Designing a nanobody against a Burkholderia DUF3562 protein

A surface that mixes charged side chains, nonpolar patches and exposed backbone poses a chemical problem: a binder must cover the nonpolar parts while replacing the water it strips from the polar ones. Here that surface spanned helices and loops of a DUF3562 domain-containing protein from Burkholderia, and the binder was a nanobody. All structures and binding effects were predictions from modelled interfaces, and none was measured.

Target sequence: MHQDTLFDSLLAAARRRSITEGEVMHMLDDEIARLADGARIHDYLRVIAIRRVRERIVSHARAADEAHARRPGAR

Starting nanobody: QVQLQESGGGLVQAGGSLRLSCVASGRLSRYNYMVWFRQAPGKERKFVAAIYLEKTNYAESVKGRFTISRDNAKNTVHLQMNSLKPEDTAVYYCHSSRIALGEDYWGKGTQVTVSS

Predicted starting complex, target first:
């Protein structure tokens, strides 16, 4: 695996939410599978998949943080 | 680091069959994009067949004669080649890609020679 600023940003976002590297890889595999056209793979699929998975992690984390803020004393 | 090793090549009469195998040193899963290519002397490497997830794709020249399959438990991909023709003569290469990791690997190739 070579160094990749975009991929490293994804892993950093995942770590902030206690999402393991293994789980991130499953999310990427699933997103690439969703974007692929059968057994035909485009060169840029990985970049798009990384961006989409990162958006989901950041967006989901924000929603969870807002839910906790609305319930004083809960947890 | 995945290492790929092809086997099953050899000399066969036209109309015959061969089964190629590609064994990986690392774990393969349905998310590994696995491809067979072939290269005749003095020609460019050409696509033969691919498997990704449970889906397959074939070059038109081999459709109906060749079948790609995967056995993830044995870290192996196969190419069953039936009704072989002299034009199928080539070195056959196995290629593996884990797209999420940005990694790809090539085997050393195995020679297939189809005599008329």
């Amino acid at each position: 695996m070579h160094q990749d600023t975009l991929f490293d940003s994804l892993l950093a976002a995942a770590r902030r939410r206690s999402i393991t590297e293994g789980e991130v890889m499953h999310m990427l595999d699933d997103e690439i599978a969703r974007l692929a056209d059968g057994a035909r793979i485009h060169d840029y699929l990985r970049v798009i998949a990384i961006r989409r998975v990162r958006e989901r992690i950041v967006s989901h984390a924000r929603a969870a943080d807002e839910a906790h803020a609305r319930r004083p004393g809960a947890r | 680091q995945v290492q790929l090793q092809e086997s099953g090549g050899g000399l066969v009469q036209a109309g015959g069959s061969l089964r190629l195998s590609c064994v990986a040193s690392g774990r393969l899963s349905r998310y590994n994009y696995m491809v067979w290519f072939r290269q005749a002397p003095g020609k460019e490497r050409k696509f033969v067949a691919a498997i990704y997830l449970e889906k397959t794709n074939y070059a038109e020249s081999v459709k109906g004669r060749f079948t790609i399959s995967r056995d993830n438990a044995k870290n192996t991909v196969h190419l069953q080649m039936n009704s072989l023709k002299p034009e199928d003569t080539a070195v056959y290469y196995c290629h593996s890609s884990r797209i999420a990791l940005g990694e790809d690997y090539w085997g050393k190739g195995t020679q297939v020679t189809v005599s008329s």

Numbering is sequential along each chain, with no antibody scheme applied. Every swap was made in the nanobody, and each candidate was compared with the parent sequence, the best design up to that point.

1. Swapping Arg98 to Val in CDR3 sharply decreased predicted affinity. Arginine had formed a salt bridge with target Asp29, which a short, uncharged valine cannot do. The model found no reliable binding arrangement, suggesting that the charge pair was an anchor.

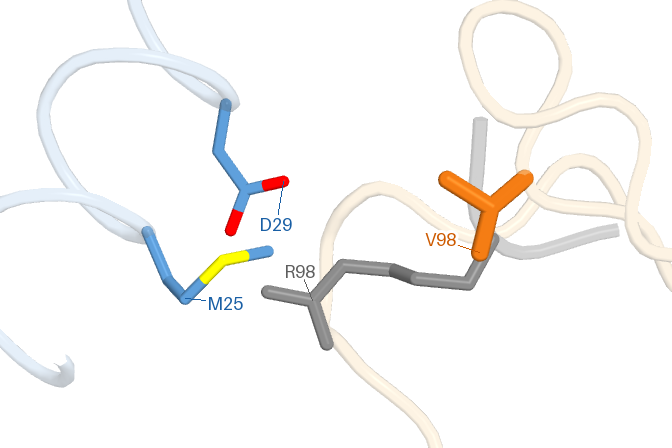
Arg98 to Val, overlaid on the parent's pose near target Met25 and Asp29, with the old side chain gray, the new one orange and target residues blue. Here and below, any dashes link polar atoms that lie close in one sampled model; the description keeps to bonds found in a majority of the models.

2. Leu53 to Val in CDR2, with Tyr105 to Ser in CDR3, gave a better predicted binder and became the parent sequence. Valine touched target Ala33 as leucine had, and neither residue at 105 made lasting contact with the target. The contacts did not explain the gain.

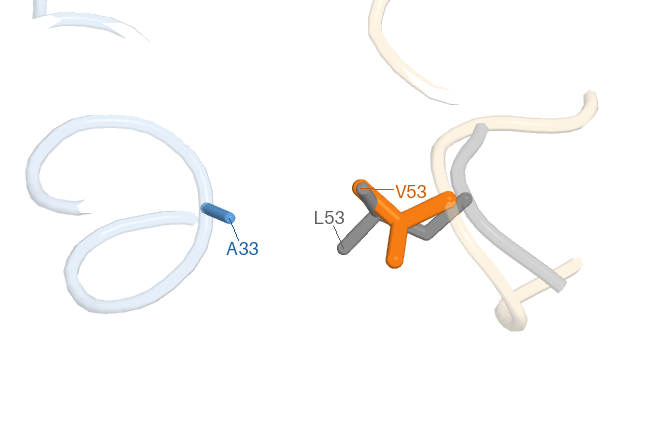
Leu53 to Val beside target Ala33.

3. With Tyr31 to Arg in CDR1, the nanobody was less likely to bind, by the model. Tyrosine had rested against target Asp29 and hydrogen-bonded to target Asp30. Arginine might seem suited to these acids, but its pose was uncertain; perhaps a flat ring mattered more than charge.

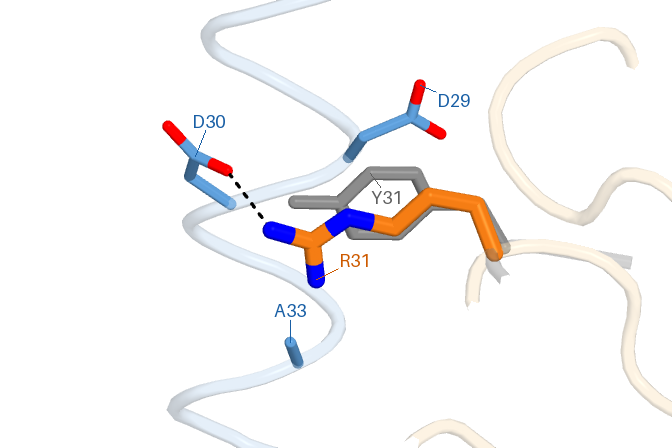
Tyr31 to Arg near target Asp29, Asp30 and Ala33.

4. Changing Asn57 to Ser in CDR2 made a poorer predicted binder. Both residues lay against target Ala39, so the contacts offered no clear reason.

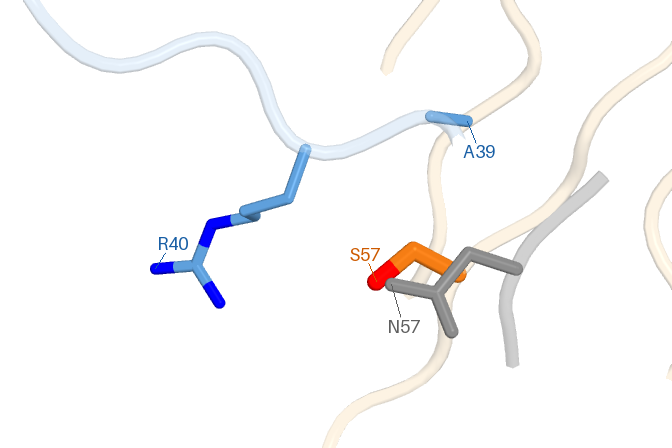
Asn57 to Ser beside target Ala39 and Arg40.

5. Tyr33 to Asn in CDR1, together with Asn57 to Ser, increased predicted affinity, and both were carried forward. Asn33 kept tyrosine's hydrogen bond to the backbone of target Ala39, though not its contact with target Ile41. Ser57 now hydrogen-bonded to the target backbone at Ala39 and Arg40. Nanobody Ala50 reached target Ala39, and nanobody Lys55 bonded to the backbone of target Ala33 and Ala36. Since Ser57 alone had been unfavorable, the smaller residue at 33 may have let CDR2 settle closer to the target loop.

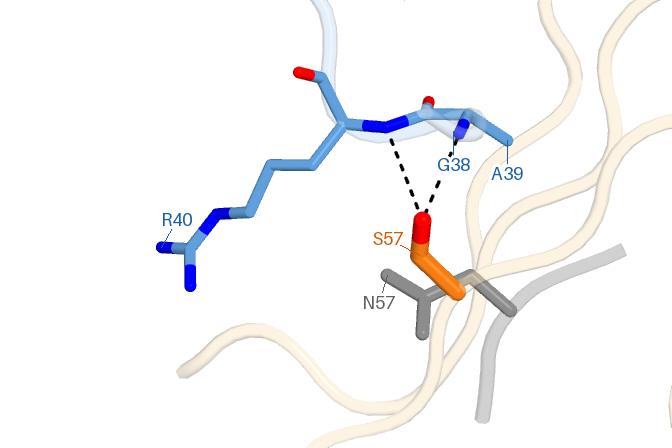
Asn57 to Ser with target Gly38, Ala39 and Arg40.

6. The CDR1 pair Tyr31 to Trp and Asn33 to Asp yielded a much poorer predicted binder, with no dependable pose. Tryptophan may have been too bulky beside target Asp29 and Asp30, while aspartate lacked the amide donor that could bond to the backbone of target Ala39. Either could have been responsible.

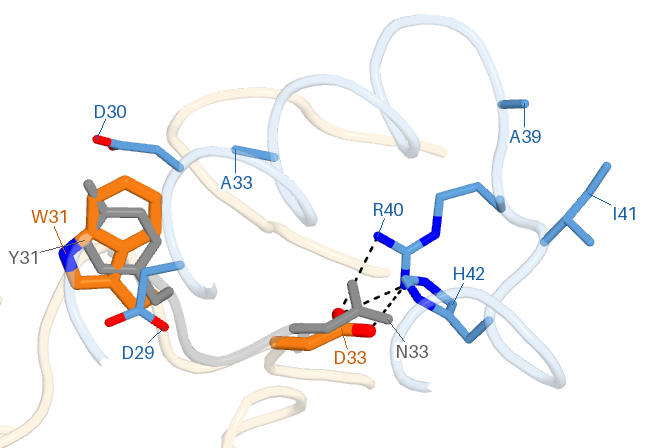
Tyr31 to Trp and Asn33 to Asp near target Asp29, Asp30, Ala39 and Ile41.

7. After Leu101 to Trp in CDR3, predicted affinity increased, and this candidate became the parent sequence. Leucine had touched target Met25; tryptophan reached both Met25 and Met1. A broad ring suits methionine's flexible, sulfur-containing side chain, and the extra coverage apparently outweighed the loss of the bond from nanobody Ser57 to the backbone of target Arg40.

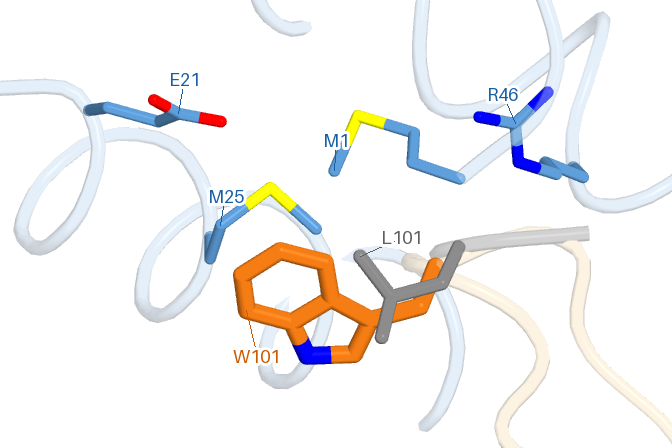
Leu101 to Trp among target Met1, Glu21, Met25 and Arg46.

8. Combining Asn33 to Trp with Ser57 to Leu left the nanobody far less likely to bind, by the model. Both original residues had hydrogen-bonded to the backbone of target Ala39, and Asn33 by then also touched target Ile41. No convincing complex emerged, plausibly because larger, more hydrophobic side chains crowded that loop, though their separate effects were unknown.

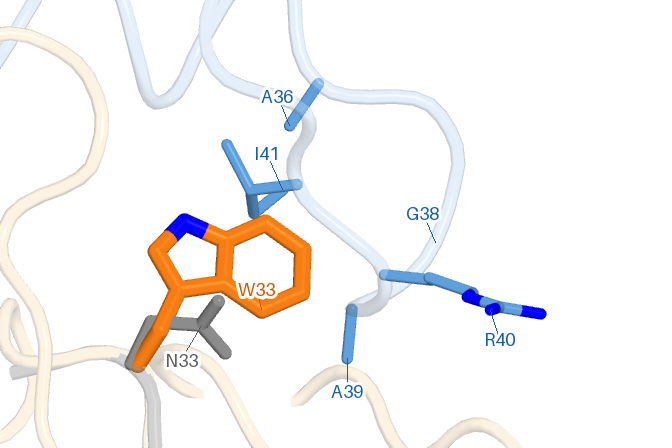
Asn33 to Trp, overlaid on the parent's pose near target Ala39, Arg40 and Ile41.

9. Tyr31 to Pro caused a large decrease in predicted affinity, and the model could not place the nanobody reliably. Proline offered neither an aromatic face for target Asp29 nor a hydroxyl for target Asp30, and it may also have distorted CDR1.

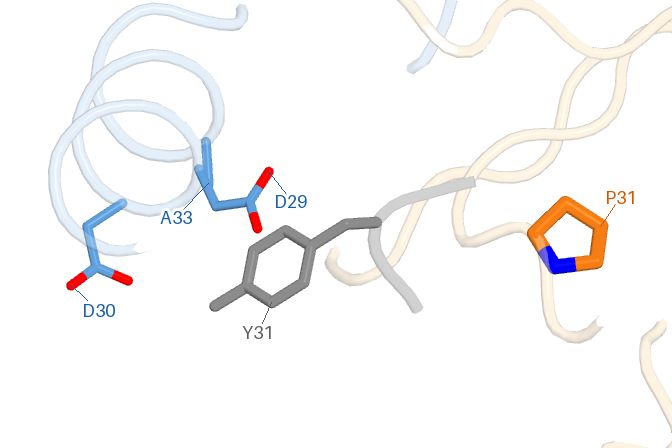
Tyr31 to Pro, overlaid on the parent's pose near target Asp29, Asp30 and Ala33.

10. Replacing Ala100 with Gln in CDR3 produced a far poorer predicted binder. Alanine had nestled against target Leu28 while its backbone hydrogen-bonded to target Arg46. Glutamine gained a hydrogen bond to target Asp29 but lost both earlier contacts, and nanobody Ser57 no longer lay against target Ala39. The longer side chain probably displaced a closely fitted loop.

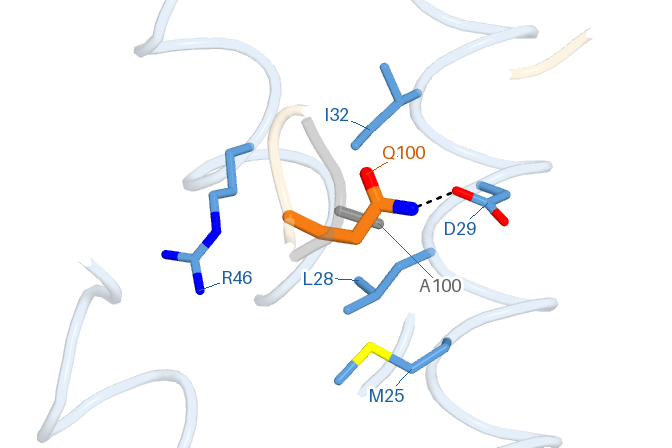
Ala100 to Gln near target Leu28, Asp29 and Arg46.

11. Reverting Val53 to Leu left predicted affinity about the same, and valine stayed. Leucine made fuller contact with target Ala33, which valine only grazed. Nanobody Tyr52 gained a bond to that residue's backbone but lost contact with target Ile32. Position 53 seemed to accept either aliphatic side chain.

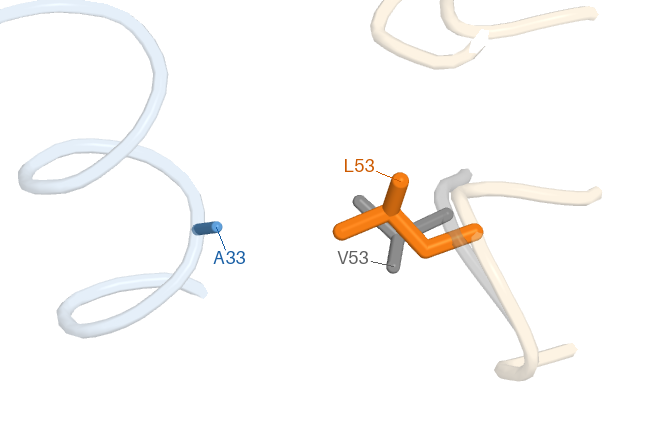
Val53 to Leu beside target Ala33.

12. Ser57 to His made binding much less likely, by the model. Histidine leaned on target Arg40, giving up serine's contact and backbone hydrogen bond at target Ala39. Nanobody Asn33 and Ala50 also lost their hold on Ala39, and nanobody Tyr52 left target Ile32. One bulky ring appeared to unseat several neighbors.

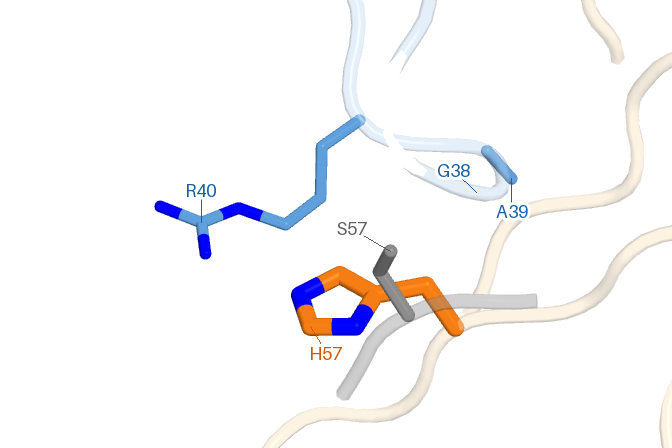
Ser57 to His with target Gly38, Ala39 and Arg40.

13. Tyr31 to Phe, paired with Gly102 to Ser in CDR3, gave a comparable predicted binder, and the parent sequence was retained. Phenylalanine lost the hydrogen bond to target Asp30 but lay against target Asp29 and Ala33. Serine, like glycine, only brushed target Arg46. The ring at 31 seemed more important than its hydroxyl, although the second swap or small contact gains elsewhere could have masked a cost.

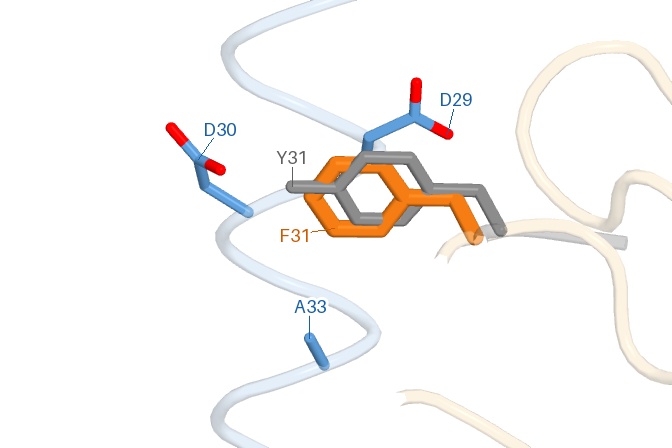
Tyr31 to Phe near target Asp29, Asp30 and Ala33.

14. Predicted affinity decreased steeply with Tyr31 to Gly. No side chain remained to meet target Asp29 and Asp30, and no trustworthy pose was found, again pointing to a need for the ring.

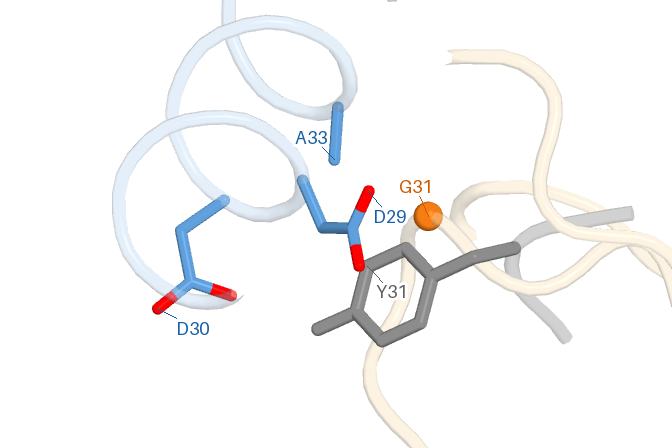
Tyr31 to Gly near target Asp29, Asp30 and Ala33.

15. Gly102 to Gln was a better predicted binder and became the parent sequence. Glycine had scarcely reached target His2 and Arg46, whereas glutamine lay along Arg46 and hydrogen-bonded to it. Its length and amide oxygen plausibly supplied a partner for arginine that serine had been too short to offer. Nanobody Tyr31, Tyr52 and Ala100 also added contacts with target Asp30, Ala33 and Asp29, respectively.

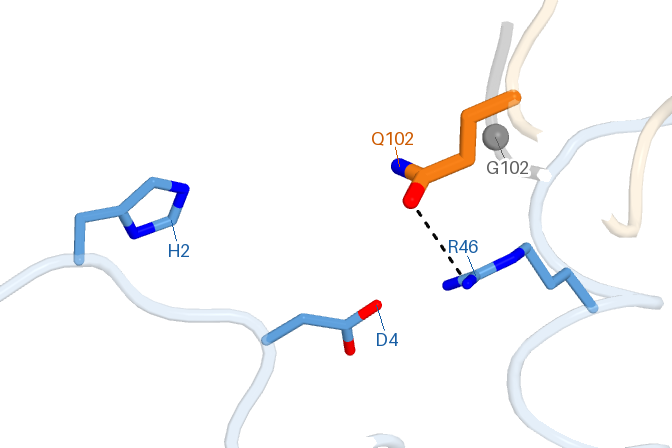
Gly102 to Gln near target His2, Asp4 and Arg46.

16. With Arg98 to Glu and Ala100 to Tyr, the nanobody was far less likely to bind, by the model, and its pose was unresolved. Glutamate put a like charge where arginine had paired with target Asp29. Tyrosine added bulk where alanine had fitted against target Leu28 and Asp29. Both changes echoed earlier losses, but their shares could not be separated.

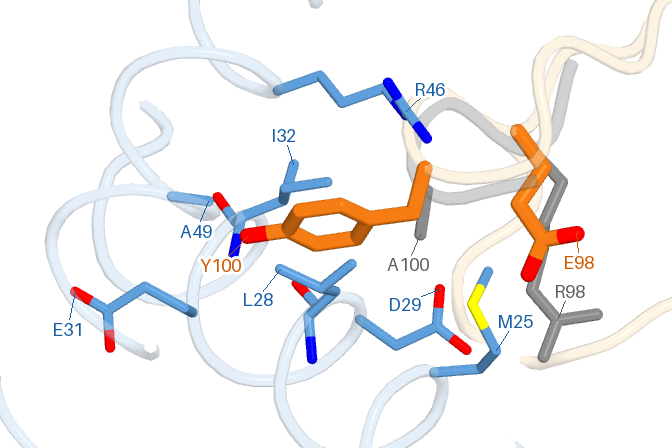
Ala100 to Tyr and Arg98 to Glu, overlaid on the parent's pose near target Leu28, Asp29 and Arg46.

17. Asn33 to Ile plus Trp101 to Glu greatly decreased predicted affinity, leaving no credible complex. Isoleucine's side chain could not hydrogen-bond to the backbone of target Ala39, and glutamate put a charge where tryptophan had covered nonpolar target Met25. Either mismatch might have sufficed.

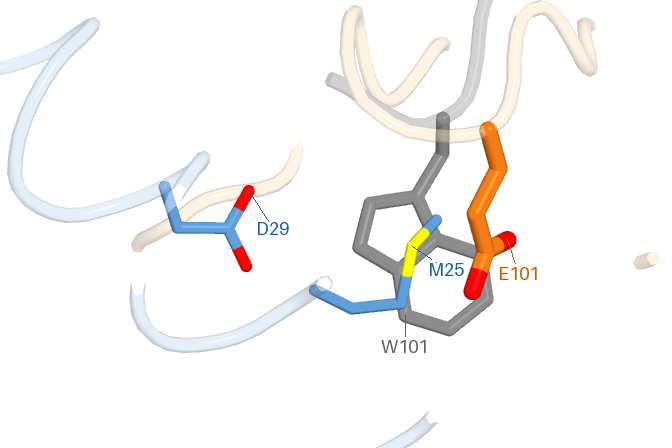
Trp101 to Glu near target Met25 and Asp29.

The best design overall was candidate 15, carrying Tyr33 to Asn, Leu53 to Val, Asn57 to Ser, Leu101 to Trp, Gly102 to Gln and Tyr105 to Ser. It was a far better predicted binder than the starting nanobody, although confidence in its modelled interface was only moderate.

Final nanobody: QVQLQESGGGLVQAGGSLRLSCVASGRLSRYNNMVWFRQAPGKERKFVAAIYVEKTSYAESVKGRFTISRDNAKNTVHLQMNSLKPEDTAVYYCHSSRIAWQEDSWGKGTQVTVSS

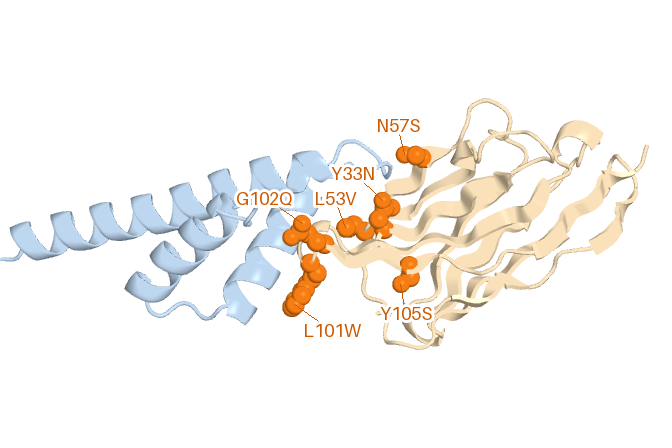
The final complex, with the target pale blue, the nanobody pale orange and side chains that differ from the start as orange spheres.

Along the target's helices, the predictions favored a positive nanobody Arg98 opposite Asp29, an aromatic Tyr31 or Phe31 beside Asp29 and Asp30, a small Ala100 against Leu28, a broad Trp101 over Met25, and a long, polar Gln102 at Arg46. At the target loop around Ala39, they favored the compact hydrogen-bonding pair Asn33 and Ser57, with the serine helpful only in that pairing. Nanobody Ile99, against target Ile32, Ile41 and Arg46, and nanobody Tyr52 and Lys55, around target Ala33 to Ala39, also carried the interface but were never varied.

The predictions disfavored removing the positive charge at nanobody position 98, losing the aromatic ring at 31, and adding bulk at 57 or 100. Trp31, Glu101, and Asp, Ile or Trp at 33 also looked unpromising, though each was seen only alongside another swap.